# Side-chain replacements in a minibinder for a viral GTP pyrophosphokinase

The target is GTP pyrophosphokinase from Jesfedecavirus, possibly a single domain of it: MLLEDLEKLYEVAYQLSKMQHKEQKYAGRCYFTAHILEVEAEVVRQMPLDLYRINDILKARIVSLLHDIVEDTPVTIEYIRESFGDEIATSVDYLTKSDKVPYETYIRRVSLDRLATIVKRCDALCNLRQSMITRKYGKVEKYLKVLEILAAGG

The starting design is a 64-residue minibinder: MKKSDLELAAEIIVAFYQAKADDPGLSDDEIAKYEDRIKKLAVSLFRFSPEVAQILLEDVKRYL

Predicted structure:
């Protein structure tokens, strides 16, 4: 896929995520700005240009914008696949938790997909920071474990 | 390396100690266990040597 095509898909993902999460909150703040965009910024920090191709960085940014969309909104994985292609949709699907799967099993499955691993690591770092600020030590333990599992599976 | 892996690791360590300062209920043993886990994460996630991870932890503690 050409870089120009990925840039167009990025804008579509940005607007879709912004619209679909507009009523959702993260610690009393807008979910899109307080969490989704923070995860995307962390993806950029974790994928420097001297180690990653620009196309892979842009794909990871798109996946980060969409990482909760199937889980939290009426948007389906089929819509994501038709709109963004198989690679992006597969990574979003790995990131979509099912109630039927234990959380640790879900995280181990995420570690099987490279883009999903990068995005989930960034998601876990953002949530870890928030959990420390709010003194929610159960969540601190949760997200430290996520990072440990993702590091081992890498 | 953009906003270095060292800076990100230091940010996580600082956040941990700031949270600990507001919750004096953590024992020294619990703190040591968290410190060990953070060092291991710095090695695996940011590719630090164990020695660099230990120096970073000690430097952050000194300035908190």
């Amino acid at each position: 896929m050409l870089l120009e095509d990925l840039e167009k898909l990025y804008e579509v993902a940005y607007q879709l995520s912004k619209m679909q999460h507009k009523e959702q909150k993260y610690a009393g703040r807008c979910y899109f700005t307080a969490h989704i965009l923070e995860v995307e910024a962390e993806v950029v920090r974790q994928m420097p240009l001297d180690l990653y191709r620009i196309n892979d960085i842009l794909k990871a940014r798109i996946v980060s914008l969409l990482h909760d969309i199937v889980e939290d909104t009426p948007v389906t994985i089929e819509y994501i696949r038709e709109s963004f292609g198989d690679e992006i949709a597969t990574s979003v699907d790995y990131l979509t938790k099912s109630d039927k799967v234990p959380y640790e099993t879900y995280i181990r499955r995420v570690s099987l997909d490279r883009l999903a691993t990068i995005v989930k690591r960034c998601d876990a770092l953002c949530n870890l920071r928030q959990s420390m600020i709010t003194r929610k030590y159960g969540k601190v333990e949760k997200y430290l474990k996520v990072l440990e599992i993702l590091a081992a599976g890498g | 390396m953009k906003k270095s892996d060292l800076e990100l690791a230091a940010e996580i360590i600082v956040a941990f100690y700031q949270a600990k300062a507001d919750d004096p209920g953590l024992s020294d043993d619990e703190i040591a266990k968290y410190e060990d886990r953070i060092k291991k994460l710095a090695v695996s996630l940011f590719r630090f040597s164990p020695e660099v991870a230990q120096i970073l932890l000690e430097d952050v503690k000194r300035y908190l």

All structures and effects on binding described here are computed rather than measured, and reflect how a structure prediction model judges the interface.

## The binder's first helix

The first candidate, p.Ser4Glu, puts a negative charge near the beginning of helix 1. The starting design cannot be placed reliably on the target, so Ser4 has no assignable partner. Expected affinity is essentially unchanged. The placement remains uncertain, and the starting design stays as the current lead.

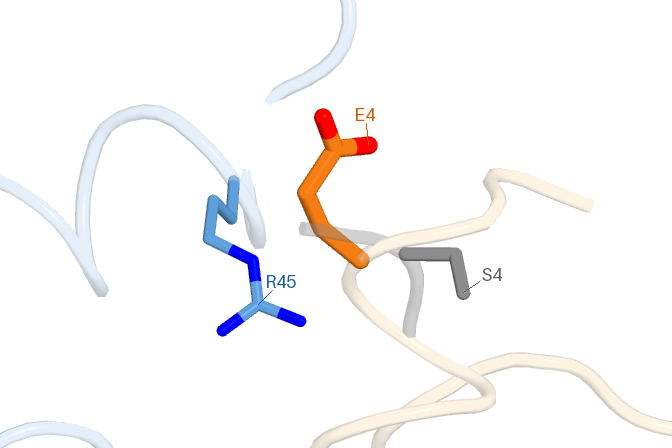
Binder replacement p.Ser4Glu near target Arg45, with the old side chain in gray, the new one in orange and the target in blue. Dashes in these pictures mark polar contacts in a single prediction; only those that persist from model to model count as bonds in the text.

Farther along the helix, p.Ala19Glu exchanges a methyl group, also without a known partner, for an acidic side chain. This is expected to reduce affinity. No trustworthy complex emerges to explain why.

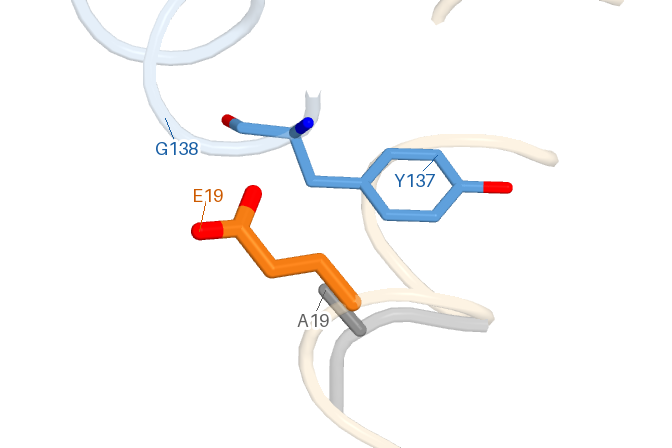
Binder p.Ala19Glu near target Tyr137 and Gly138, with the old binder laid onto the new pose.

At the same position, p.Ala19Gly removes the side chain altogether. Predicted affinity stays about level. The binding mode is still unresolved, and alanine is retained.

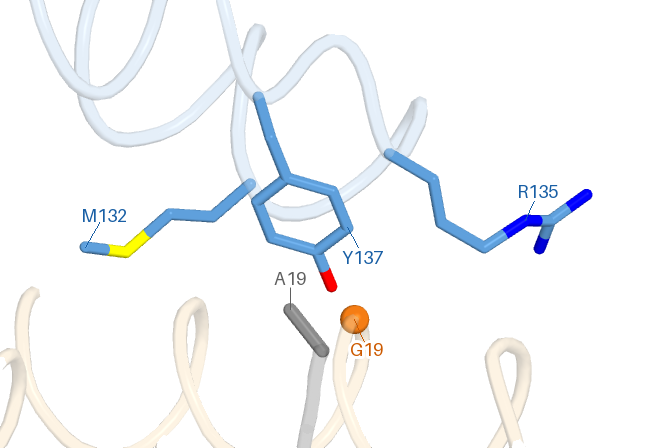
Binder p.Ala19Gly with target Met132, Arg135 and Tyr137.

The replacement p.Asp22Pro alters the end of helix 1, where the aspartate has no established contact. A reduction in affinity is expected. Proline lacks a backbone amide hydrogen and may disturb the helix's closing turn, although no dependable structure supports this inference.

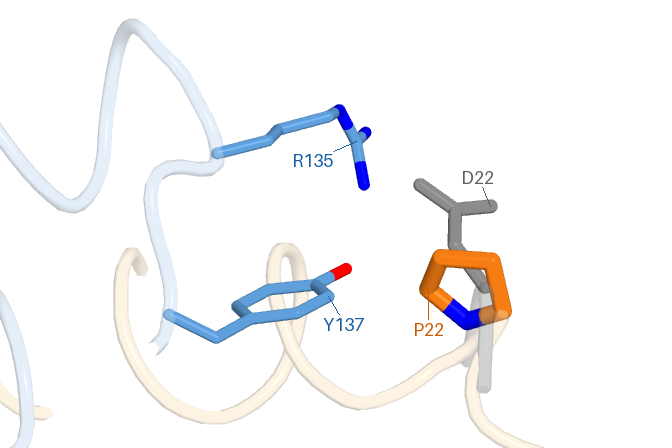
Binder p.Asp22Pro near target Arg135 and Tyr137, with the old binder laid onto the new pose.

The candidate p.Ala15Leu/p.Asp22Glu/p.Ile38Leu lengthens two side chains on helix 1 and reshapes one on helix 2, none with a defined partner so far. It is expected to enhance affinity greatly and becomes the current lead. The binder now takes up a well-defined position: its Leu15 rests against target Met132 and Ile133, and its Glu22 forms a salt bridge with target Arg135. Binder Leu38 makes no lasting contact. Covering a hydrophobic patch beside a charge pair plausibly anchors the helix, but the three contributions cannot be separated here.

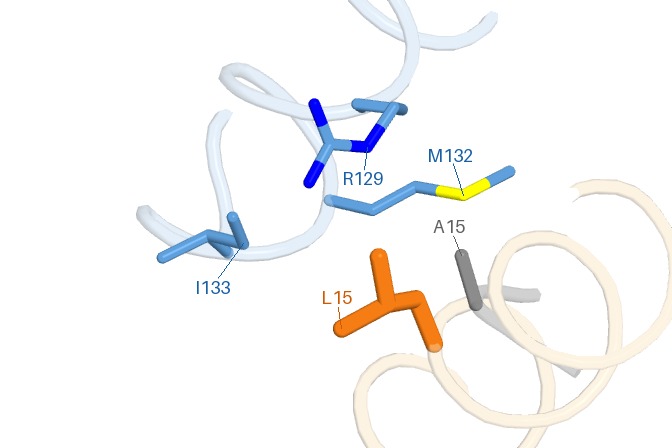
Binder p.Ala15Leu with target Arg129, Met132 and Ile133.

With p.Leu15Ile, the leucine lying against target Met132 and Ile133 becomes its isomer. The change is expected to reduce affinity sharply, and the binder loses its defined position. Isoleucine branches closer to the backbone and favors helices less, suggesting that shape matters here as well as hydrophobicity.

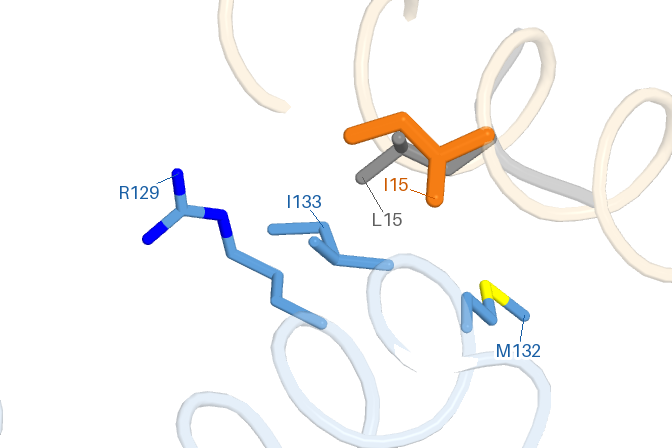
Binder p.Leu15Ile laid onto the earlier pose, with target Arg129, Met132 and Ile133.

## The second helix and its surroundings

On helix 2, p.Arg37Tyr replaces an arginine that forms salt bridges with target Glu141 and Glu148 and lies against Leu144. A large reduction in affinity is expected. The complex becomes uncertain, probably because a neutral ring cannot complement the two carboxylates as a long, positively charged side chain does.

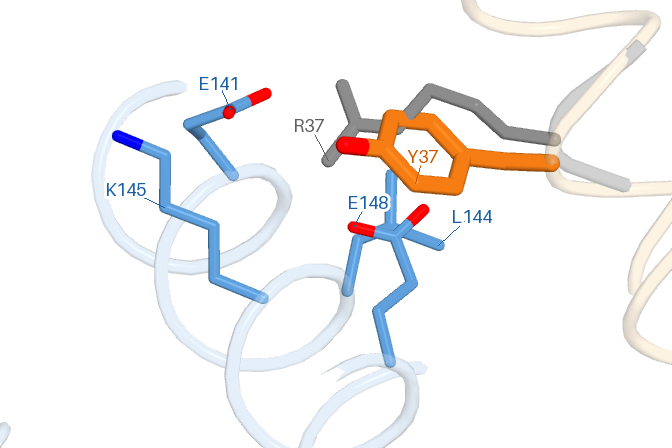
Binder p.Arg37Tyr laid onto the earlier pose, with target Glu141, Leu144, Lys145 and Glu148.

Helices 1 and 2 both change in p.Phe16Ile/p.Ala19Tyr/p.Leu38Phe. Binder Phe16 touches target Met132, binder Ala19 meets target Arg135 and has a backbone hydrogen bond to Tyr137, and binder Leu38 has no steady partner. The combination is expected to reduce affinity severely. No reliable placement survives; the added rings may crowd the interface or the binder's own core.

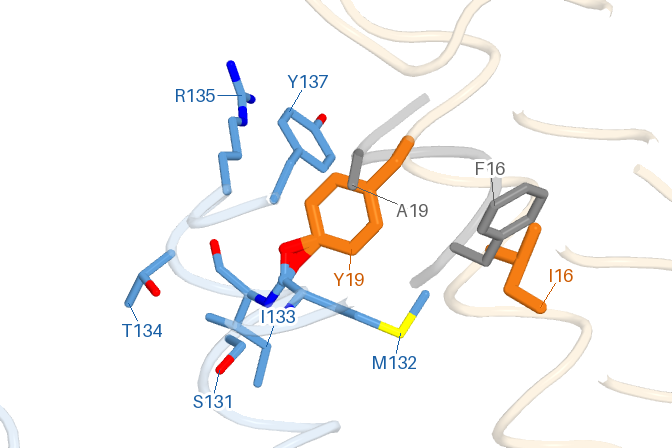
Binder p.Phe16Ile/p.Ala19Tyr with target Ser131, Met132, Ile133, Thr134, Arg135 and Tyr137.

The replacement p.Lys20Ala shortens a helix 1 lysine that has no persistent contact with the target. It is expected to enhance affinity and is carried forward in the current lead. Ala20 does not engage the target either, but binder Phe46, on helix 2, now reaches target Leu125. The effect appears indirect, perhaps arising from alanine's strong preference for helices.

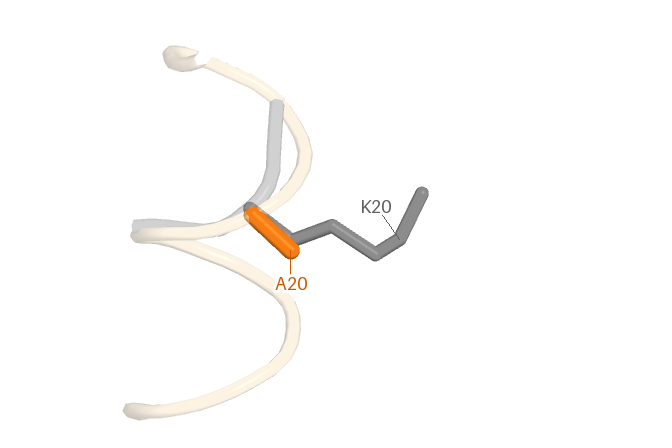
Binder p.Lys20Ala, with no target residue close enough to be drawn.

The candidate p.Ile31Val/p.Arg47Gly/p.Gln54Glu alters helix 2, the following loop and helix 3. Of the old residues only Arg47 reaches the target, grazing its Gln46 and Leu51. These replacements are expected to reduce affinity markedly. None of the new residues holds a contact, and although binder Leu26 gains target Tyr137, binder Leu8, Ile12 and Ala19 part from target Arg45, Arg129 and Arg135, respectively. Such distant losses suggest that the whole binder shifts.

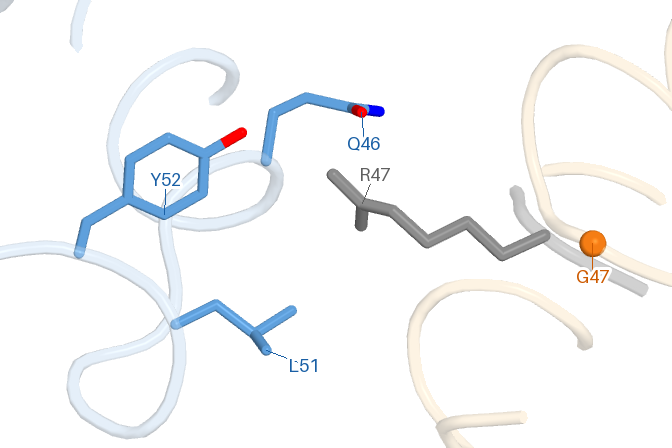
Binder p.Arg47Gly with target Gln46, Leu51 and Tyr52.

## The surface around target Arg45 and Arg129

In p.Leu8Gly, helix 1 gives up a leucine that leans on target Arg45. A large enhancement of affinity is expected, making this candidate the current lead. Gly8 has no stable contact, but binder Lys2 now lies against target Pro48 and forms a salt bridge with Asp50, while binder Ile12 trades target Met132 for Leu128. Although glycine usually destabilizes helices, removing bulk here may let the binder's N-terminal end settle against the target.

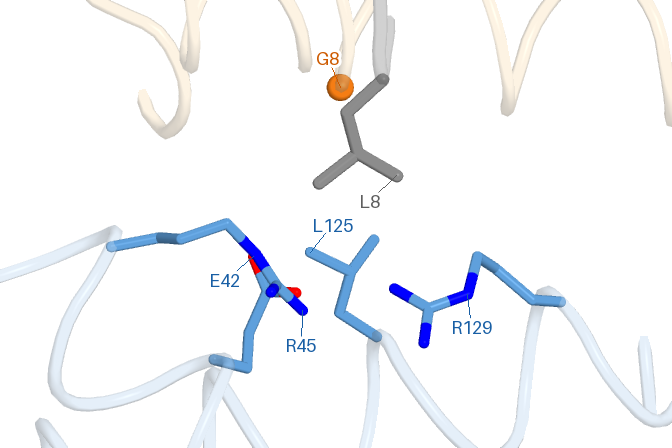
Binder p.Leu8Gly with target Glu42, Arg45, Leu125 and Arg129.

Next comes p.Leu15Lys/p.Ala19Glu/p.Ala42Leu. In the current lead, Leu15 contacts target Arg129, Met132 and Ile133; Ala19 touches target Met132 and keeps its backbone bond to Tyr137; and Ala42, on helix 2, has no regular partner. Together the replacements are expected to reduce affinity greatly. The binding mode becomes indeterminate, plausibly because two charges arrive at a hydrophobic patch, with the lysine also close to a target arginine.

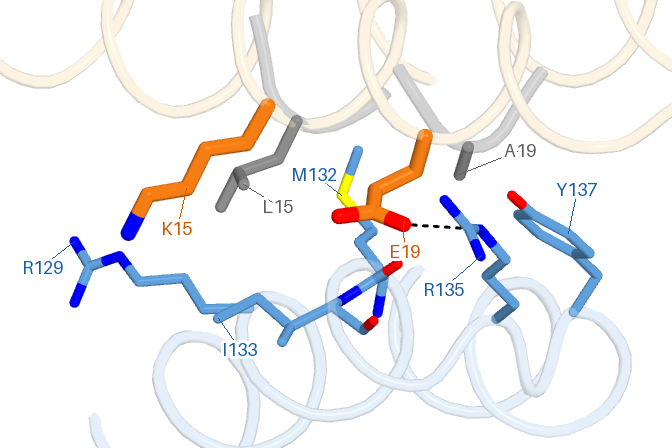
Binder p.Leu15Lys/p.Ala19Glu with target Arg129, Met132, Ile133, Arg135 and Tyr137.

The candidate p.Ile12Tyr/p.Glu22Gln/p.Ser44Val changes the isoleucine seated among target Leu125, Leu128 and Arg129, the glutamate paired with target Arg135, and a helix 2 serine that brushes target Ala151. Expected affinity is much reduced, and no convincing complex forms. Tyrosine may be too large for the site, and neutral glutamine cannot keep a salt bridge, but neither effect is isolated.

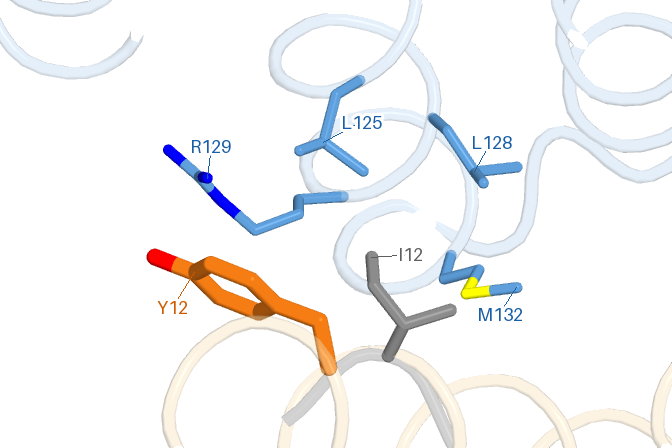
Binder p.Ile12Tyr laid onto the earlier pose, with target Leu125, Leu128, Arg129 and Met132.

The single replacement p.Arg47Ser shortens the loop arginine, which only skims target Arg45, Gln46, Pro48 and Leu51. It is expected to reduce affinity substantially. Ser47 holds no contact, binder Leu45 exchanges target Gln46 for Leu147, and binder Phe46 leaves target Leu125. The arginine's faint contacts hardly explain so large an effect; it may help position the end of helix 2, which would also fit the earlier candidate containing Gly47.

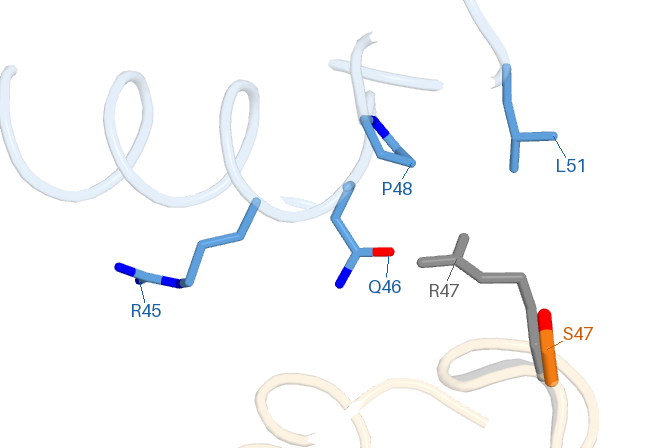
Binder p.Arg47Ser with target Arg45, Gln46, Pro48 and Leu51.

With p.Leu15Trp, an indole replaces the leucine that spans target Arg129, Met132 and Ile133. A steep reduction in affinity is expected. Of those partners, Trp15 keeps only Ile133. Binder Glu11 gains a salt bridge to target Arg129, and binder Leu26 and Leu45 reach target Tyr137 and Leu147, but binder Ile12 and Leu45 lose target Leu128 and Gln46, respectively. The bulky ring seems to push the binder into a less complementary arrangement.

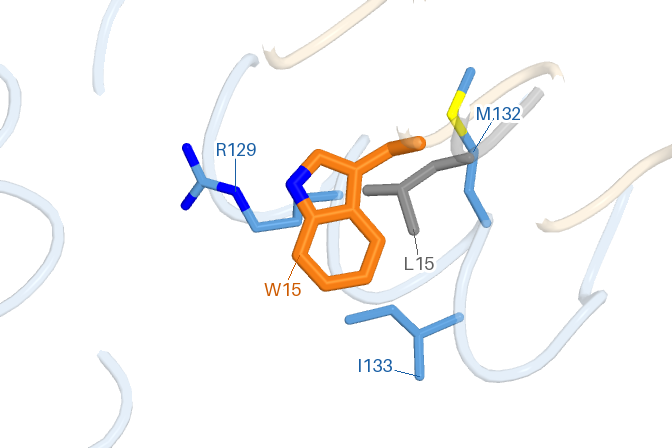
Binder p.Leu15Trp with target Arg129, Met132 and Ile133.

## The surface around target Met132 and Tyr137

The candidate p.Phe16Glu/p.Asp23Glu/p.Tyr34Val replaces the phenylalanine on target Met132, a loop aspartate against target Tyr137, and a helix 2 tyrosine that hydrogen-bonds to target Glu141 and touches Leu144. It is expected to reduce affinity strongly. The binder can no longer be placed with confidence. Losing both rings probably strips away hydrophobic cover, and valine cannot supply the tyrosine's hydrogen bond.

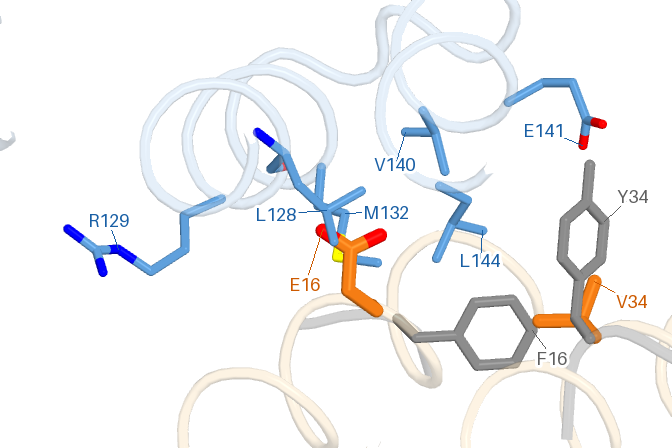
Binder p.Phe16Glu/p.Tyr34Val laid onto the earlier pose, with target Leu128, Arg129, Met132, Val140, Glu141 and Leu144.

In p.Glu11Phe/p.Phe16Tyr/p.Glu22Asp, the outgoing helix 1 residues contact target Arg129, Met132 and Arg135, respectively. Affinity is expected to be greatly reduced, and the arrangement of the complex is unclear. Each replacement offers a possible cause: phenylalanine removes an acid beside an arginine, tyrosine adds a hydroxyl at a nonpolar contact, and aspartate shortens the reach of a salt bridge.

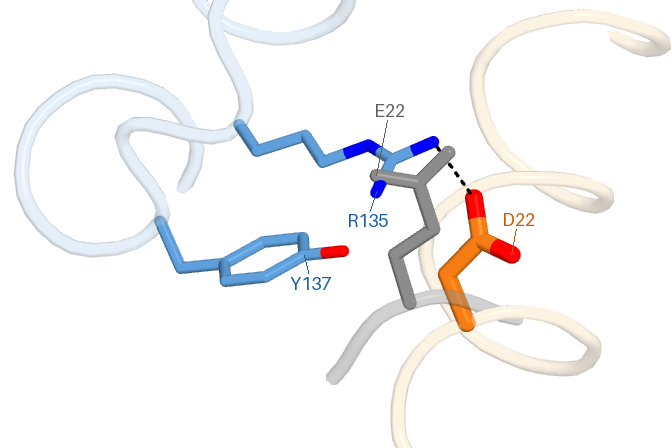
Binder p.Glu22Asp with target Arg135 and Tyr137.

The candidate p.Ile12Phe/p.Leu15Ala/p.Asp23Val enlarges the residue on target Leu125, Leu128 and Arg129, trims the one on target Arg129, Met132 and Ile133, and removes the charge beside target Tyr137. This set is expected to reduce affinity sharply. No dependable binding mode remains. Alanine probably leaves the hydrophobic patch uncovered, while phenylalanine, like tyrosine before it, may overfill the site at position 12.

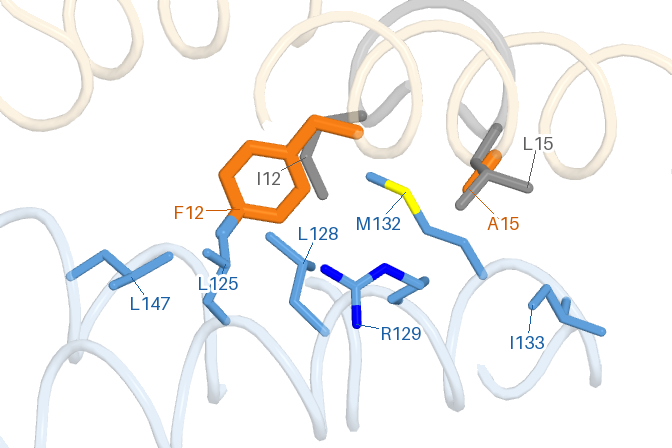
Binder p.Ile12Phe/p.Leu15Ala with target Leu125, Leu128, Arg129, Met132, Ile133 and Leu147.

## The interface as a whole

The best design overall carries p.Leu8Gly/p.Ala15Leu/p.Lys20Ala/p.Asp22Glu/p.Ile38Leu. Its interface is confidently predicted, and its expected affinity is far above that of the starting design.

Its sequence is: MKKSDLEGAAEIIVLFYQAAAEDPGLSDDEIAKYEDRLKKLAVSLFRFSPEVAQILLEDVKRYL

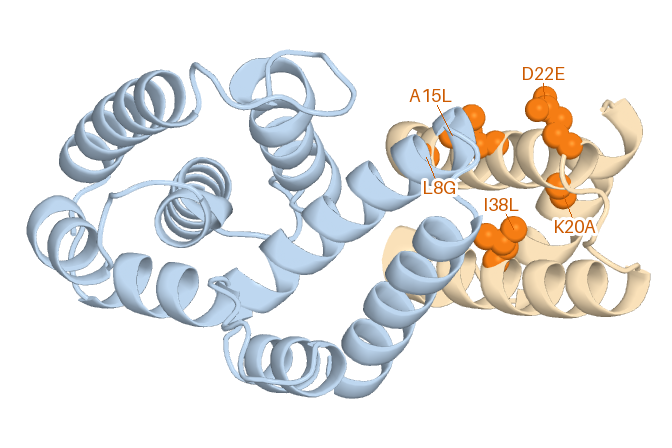
The final complex, with the target in pale blue, the binder in pale orange and side chains that differ from the start as orange spheres.

The predictions favor a binder that covers the target's hydrophobic stretch of Leu125, Leu128, Met132 and Ile133 with closely fitted side chains, supplied here by binder Ile12, Leu15, Phe16 and a small Ala19. The evidence is clearest for Leu15, where neither isoleucine nor tryptophan substitutes. On helix 2, binder Leu41 extends the nonpolar surface to target Leu147, and binder Leu45 and Phe46 meet target Leu125.

Around this center, the models favor complementary polar groups: binder Arg37 between target Glu141 and Glu148, binder Tyr34 bonded to target Glu141, binder Glu22 against target Arg135, and binder Lys2 against target Asp50. They also prefer glycine to leucine at binder position 8, alanine to lysine at 20, and arginine to serine at 47, although the preferred residues make little or no direct contact.

The predictions argue most directly against reshaping binder Leu15 or giving up Arg37 or Arg47. With less certainty, since the evidence comes mostly from combined replacements, they also disfavor aromatic rings at position 12, bulk at 19, and new charges on the binder's hydrophobic face.